# Substitutions in an antibody Fv against a DUF4258 domain-containing protein

The target is a DUF4258 domain-containing protein from candidate division KSB1.

Target sequence: MAPVPEKILWLVSRGYIEFSGKGYKQLFAGPYDEDDVKNAILFGQVVKKERDETKVAKHKYTIIGPAQNGVSLYCCGKIRKKISGEEYFIITFHDDKS

Starting Fv, numbered sequentially along each chain: VH: QVQLVQSGAEVKKPGASVKVSCKASGYTSNVRIIHWVRQAPGQGLEYMGWIPLRDDLANYAQKFQGRVTMTRDTSISTVYMEVRRLRSDDTAVYYCATIRRSRSVWGQGTLVTVSS VL: DIVMTQSPSSLSASVGDRVTITCRASQNINNRLHWYQHEPGKAPKLLIYAASNLKGGVTSRFSGSGSGTDFTLTISTLQPEDFATYYCLQRPSDTGTFGGGTKVDIK

All structures and effects on binding here are computed predictions, not measurements.

## Around the target's Tyr24 and Lys25

Is VH W50F predicted to hurt binding?

Result: Yes, severely. In the starting design, Trp50 of CDR-H2 packs against the target's Tyr24, Lys25 and Phe28. With phenylalanine, no reliable bound arrangement emerges, so there are no new contacts to compare. The smaller ring may be unable to span this helical surface. Trp50 stays.

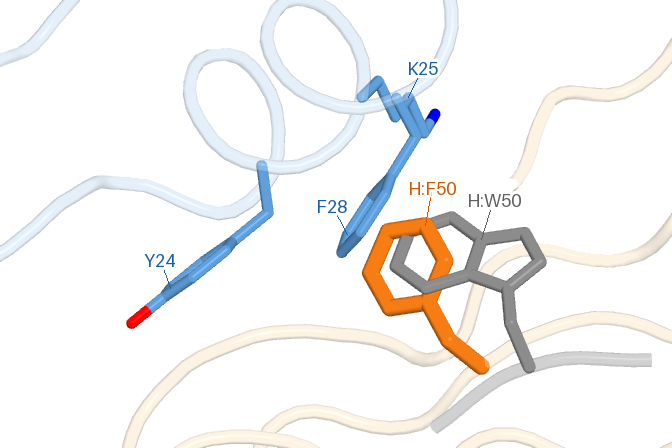
VH W50F beside target Tyr24, Lys25 and Phe28, with the old side chain in gray, the new one in orange and target residues in blue. Here and below, any dashes link polar atoms that lie close in one sampled model; only those that persist from model to model count as bonds in the text.

Is VH D55R likely to make the binder stickier toward the target?

Result: Yes, it is predicted to be stickier. Asp55 in CDR-H2 has no stable contact with the target, whereas arginine packs against the target's Glu18 and Tyr24 and hydrogen-bonds to the backbone of its Phe19. VH Arg32 also gains a hydrogen bond to target Tyr24. A long, positive side chain plausibly suits the neighborhood of a glutamate better than a short, negative one. This variant becomes the best design so far.

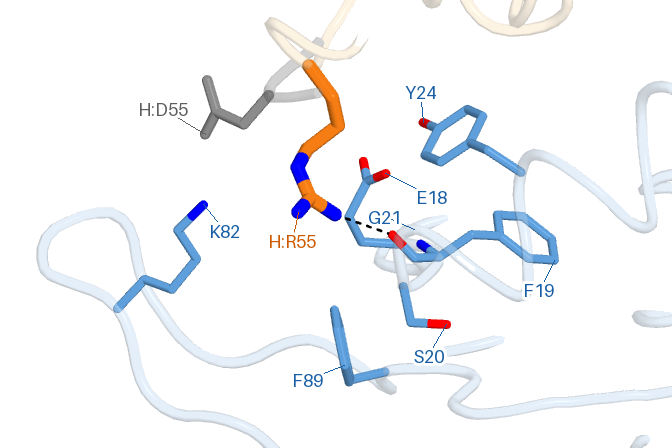
VH D55R with nearby target residues, including Glu18, Phe19 and Tyr24.

Is the VL D94M variant expected to bind more tightly than the best design so far?

Result: No, the prediction is for looser binding. Asp94 in CDR-L3 forms a salt bridge with the target's Lys25. Methionine packs against that lysine but cannot pair with its charge, which suggests that greasy contact is a poor replacement here. Asp94 is kept.

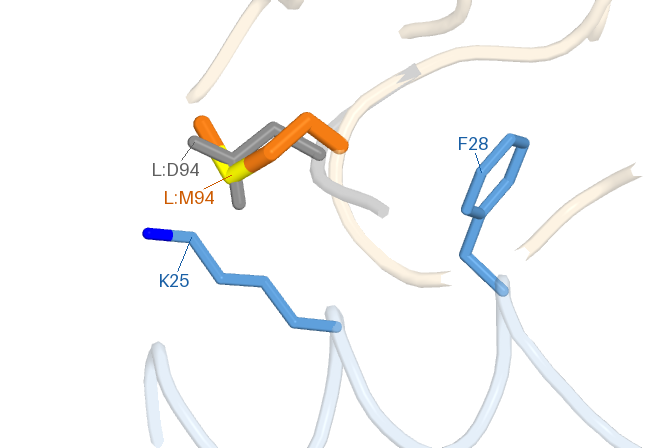
VL D94M near target Lys25 and Phe28.

Does the VH L57V variant lose predicted affinity for the target?

Result: Yes, it does. Leu57 in CDR-H2 only grazes the target's Gly21 and Tyr24, and the shorter valine makes no consistent contact. The hydrogen bond from VH Arg32 to target Tyr24 also disappears, so leucine may help to steady this patch despite its light touch. The substitution is dropped.

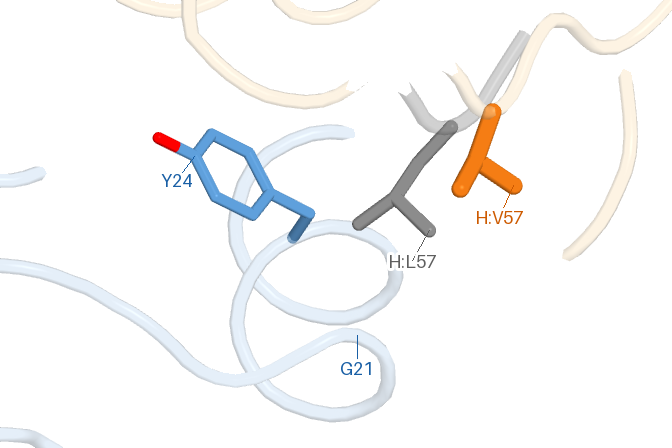
VH L57V near target Gly21 and Tyr24.

## The target's helix from Gly21 to Ala29

Does VH W50I hurt the modelled binding?

Result: Yes, by a wide margin. Isoleucine keeps tryptophan's contact with the target's Phe28 but loses Tyr24 and Lys25, and the surrounding contacts rearrange. VH His35 and Tyr47 leave target Phe28, and VL Asp94 loses its salt bridge.

New contacts do appear: VH Pro52 with target Phe28, VH Leu57 with target Tyr24, and a salt bridge from VH Arg100 to target Glu34. They evidently do not compensate. Together with W50F, this suggests that the site needs tryptophan's broad ring system, so Trp50 remains.

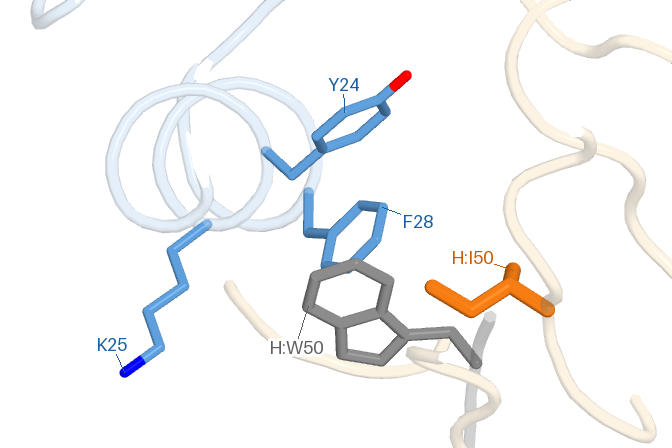
VH W50I beside target Tyr24, Lys25 and Phe28.

Is VH L57T likely to make the binder stickier?

Result: No, it is likely less sticky. Like valine, threonine gives up leucine's faint contact with the target's Gly21 and Tyr24, and VH Arg32 again loses its hydrogen bond to that tyrosine. Both replacements are short and branch close to the backbone, so shape seems to matter more than threonine's hydroxyl. Leu57 stays.

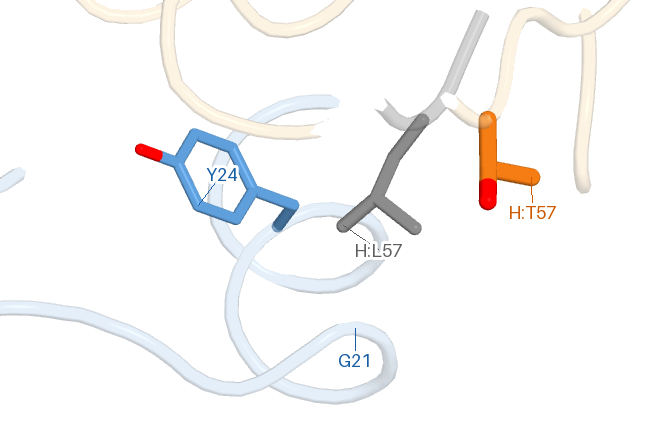
VH L57T near target Gly21 and Tyr24.

Does the VL R91Y variant bind more tightly in the model than the best design so far?

Result: No, its predicted binding is far weaker. Arg91 in CDR-L3 both packs against the target's Phe28 and hydrogen-bonds to that residue's backbone. The tyrosine variant yields no trustworthy complex. A rigid ring may be unable to play both roles of the flexible arginine, which is retained.

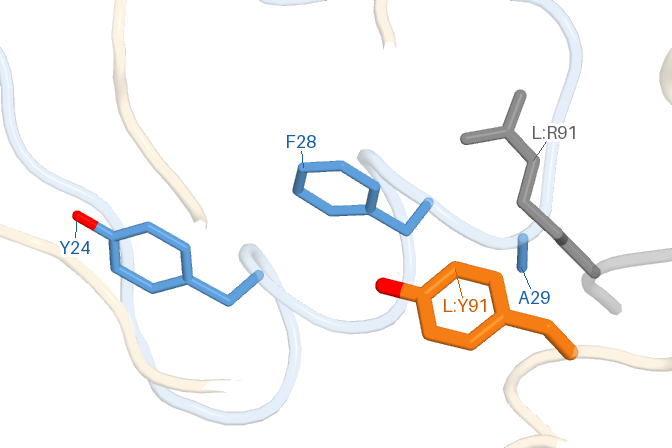
VL R91Y near target Tyr24, Phe28 and Ala29.

Is the VH L57E variant expected to lose affinity?

Result: Yes, computed affinity falls. Glutamate still brushes the target's Gly21 but no longer reaches Tyr24. VH Arg32 loses its hydrogen bond to target Tyr24 and its packing on Glu34. VH Arg55 picks up contact with target Gly21 but loses its bond to the Phe19 backbone. The added negative charge may disturb these arginines, although the uncharged valine and threonine also fall short. The variant is set aside.

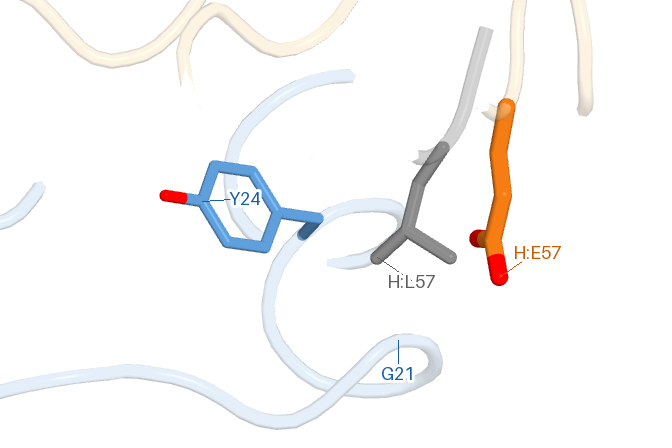
VH L57E near target Gly21 and Tyr24.

## CDR-L2 and the surroundings of the target's Phe28

Is VL K55A predicted to hurt binding?

Result: No, it is predicted to help. Neither lysine nor alanine at this CDR-L2 position has a stable contact with the target. The only new feature is that VH Arg55 lies near the target's Arg80, a pairing of like charges that would normally be unfavorable. The contacts therefore do not explain the gain. This variant, which also carries VH D55R, is now the best design so far.

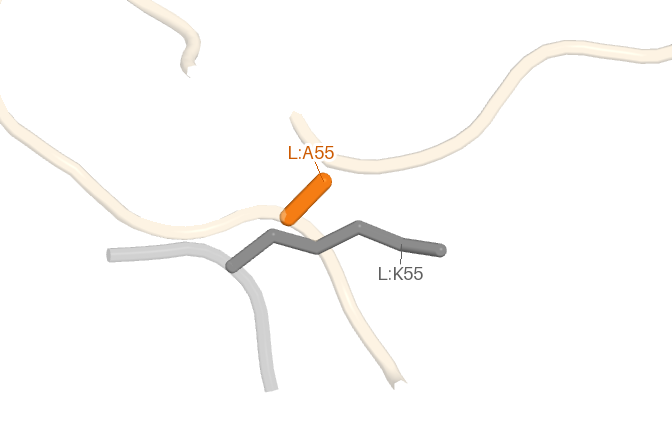
VL K55A, with no target residue close enough to be drawn.

Is VH H35R likely to make the binder stickier?

Result: No, it is likely far less sticky. His35 of CDR-H1 is among the residues packed around the target's Phe28. With arginine, the prediction settles on no dependable binding mode. A long, charged side chain probably fits badly in this largely aromatic pocket. His35 is kept.

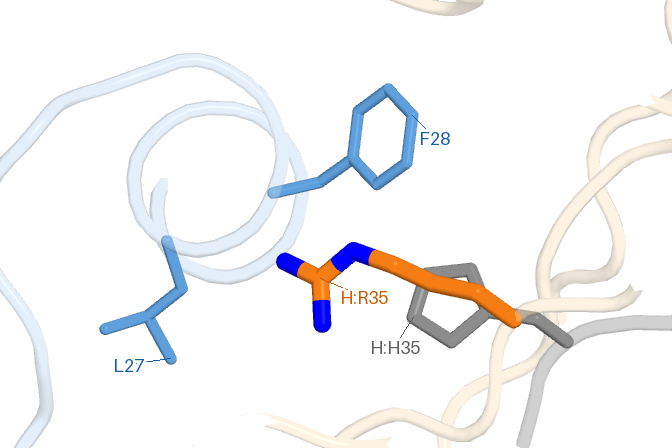
VH H35R beside target Leu27 and Phe28.

Is the VL P92Y variant expected to bind more tightly than the best design so far?

Result: Yes, tighter binding is predicted. Proline and tyrosine at this CDR-L3 position both just skim the target's Ala29. The difference appears in CDR-L1, where VL Arg32 gains a hydrogen bond to the backbone of target Gly30. The benefit may be indirect, with the loops settling differently once proline's constraint is gone. P92Y joins VH D55R and VL K55A in the best design so far.

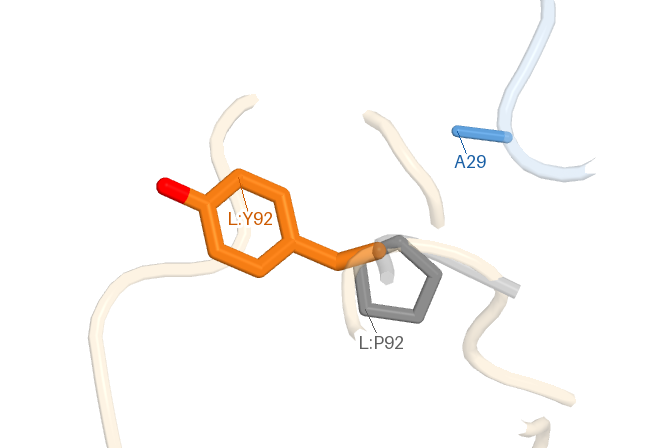
VL P92Y near target Ala29.

With Tyr92 now next to it, does VL R91Y cost predicted affinity?

Result: Yes, affinity is expected to drop, though less steeply than before. This time Tyr91 packs against the target's Phe28 and Ala29, but lacks arginine's hydrogen bond to the Phe28 backbone. VL Arg32 shifts its backbone bond from target Gly30 to Ala29 and packs on Pro31, while VH Ile33 loses contact with target Leu27. Packing alone seems insufficient at this position, and Arg91 stays.

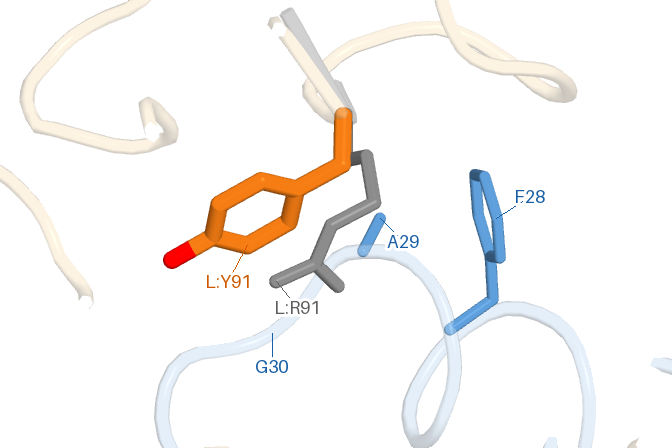
VL R91Y near target Phe28, Ala29 and Gly30.

## The acidic patch and the rim of the interface

Does VH R100W hurt the computed binding?

Result: No, predicted binding is essentially unchanged. Arg100 in CDR-H3 forms salt bridges with the target's Asp33 and Asp35, while tryptophan only packs on Asp33. Elsewhere, VH Asn30 gains a hydrogen bond to target Asp35, VH Arg32 packs on target Leu27, and VH Arg101 packs on target Pro31. These gains may offset the lost charge pairing, or that pairing may contribute little. With no clear advantage, the substitution is not adopted.

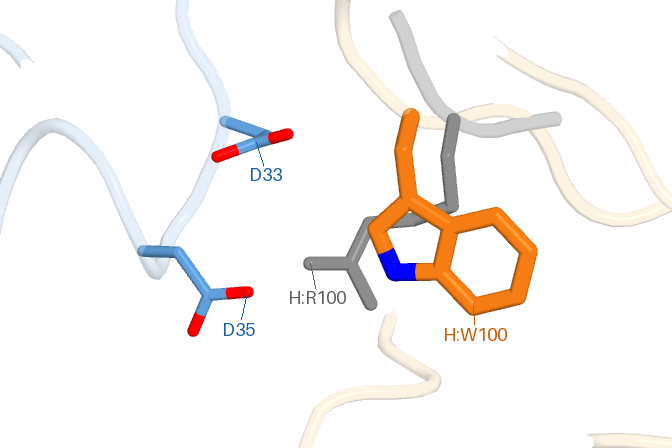
VH R100W beside target Asp33 and Asp35.

Is VH L57Y likely to make the binder stickier?

Result: No, stickiness is likely unchanged. Where leucine grazes the target's Gly21 and Tyr24, tyrosine packs against Gly21 and Lys25. VH Arg55 trades its packing on target Glu18 for Ser20. Unlike valine, threonine and glutamate, tyrosine preserves the hydrogen bond from VH Arg32 to target Tyr24, although it is tested in a later design. The position seems to prefer a fairly large, uncharged side chain. Leu57 remains.

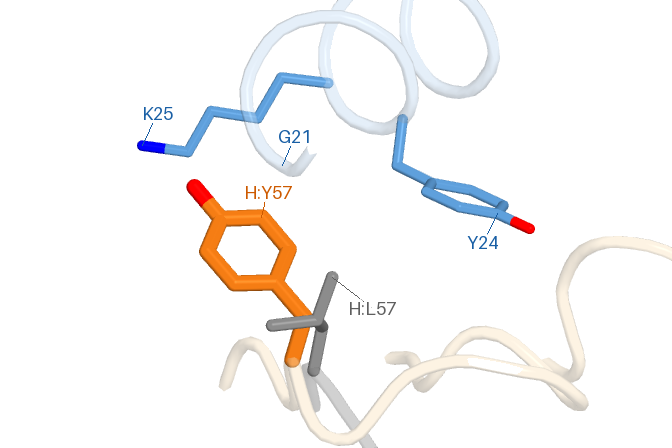
VH L57Y near target Gly21, Tyr24 and Lys25.

Is the VH N30T variant modelled to bind more tightly than the best design so far?

Result: No, it is predicted to bind about as tightly. Asn30 in CDR-H1 makes only glancing contact with the target's Asp35, and threonine makes none that persists. That contact apparently adds little, and the design keeps Asn30.

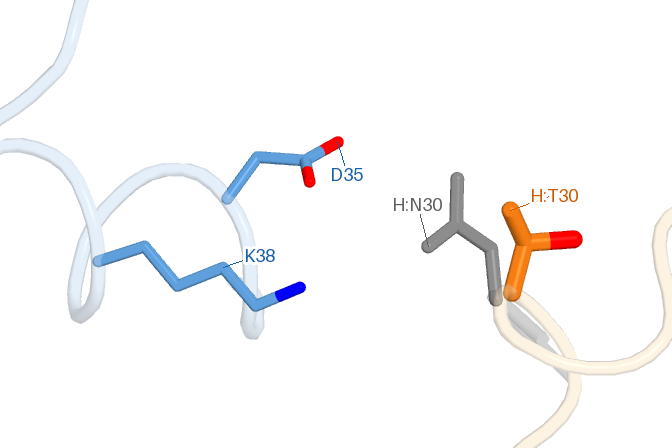
VH N30T near target Asp35 and Lys38.

Does the VL Y92R variant lose predicted affinity?

Result: No, expected affinity is preserved. Arginine, like tyrosine, hardly meets the target's Ala29. That such different side chains fare alike suggests the earlier gain comes from replacing proline, and does not require an aromatic ring. Tyr92 stays.

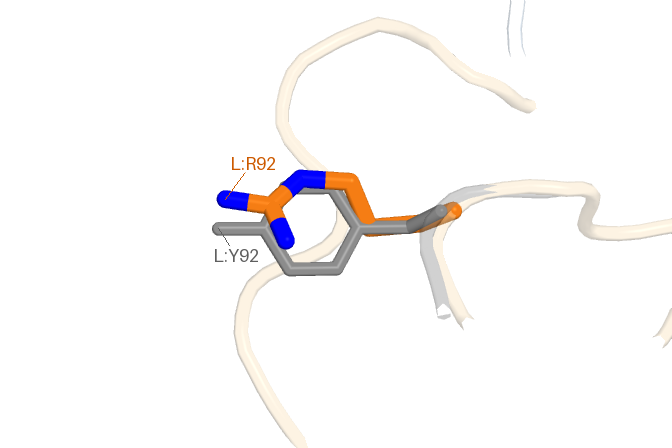
VL Y92R, with no target residue close enough to be drawn.

## What the target wants from a binder

The best design overall is VH D55R + VL K55A + VL P92Y. It is predicted to bind far better than the starting design, and its interface is modelled with confidence.

Final sequence: VH: QVQLVQSGAEVKKPGASVKVSCKASGYTSNVRIIHWVRQAPGQGLEYMGWIPLRRDLANYAQKFQGRVTMTRDTSISTVYMEVRRLRSDDTAVYYCATIRRSRSVWGQGTLVTVSS VL: DIVMTQSPSSLSASVGDRVTITCRASQNINNRLHWYQHEPGKAPKLLIYAASNLAGGVTSRFSGSGSGTDFTLTISTLQPEDFATYYCLQRYSDTGTFGGGTKVDIK

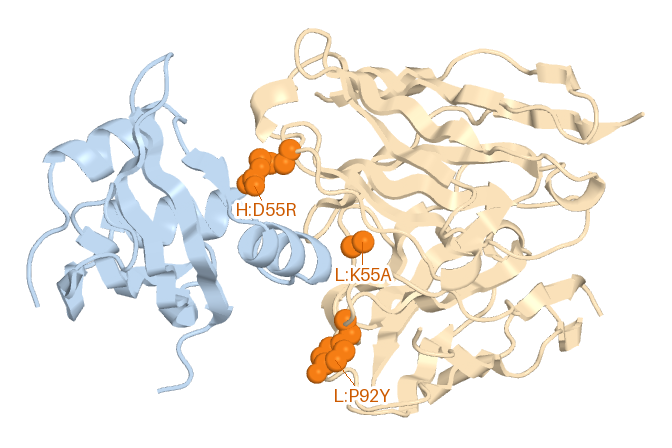
The whole final complex, with the target in pale blue, the binder in pale orange and the side chains that differ from the start as orange spheres.

The predictions favor close packing around the target's Tyr24 and Phe28. VH Trp50 and His35 appear central, accompanied by VH Ile33, Tyr47 and Pro52, which are not varied here. VL Arg91 adds both packing and a backbone hydrogen bond at Phe28.

Around this core, the models favor complementary charges: arginine at VH 55 beside the target's Glu18, and aspartate at VL 94 opposite its Lys25. VH Arg32 pairs with target Glu18 and Glu34, and VH Arg101 with target Asp36, though neither is tested by substitution. VH 57 does best with leucine or tyrosine, VL 92 with tyrosine or arginine, and VL 55 with alanine over lysine. VH 100 tolerates tryptophan, and VH 30 tolerates threonine.

The predictions argue against shrinking VH Trp50, putting arginine at VH 35, replacing VL Arg91 with tyrosine, giving up the charge pair at VL 94, or placing a short or acidic side chain at VH 57.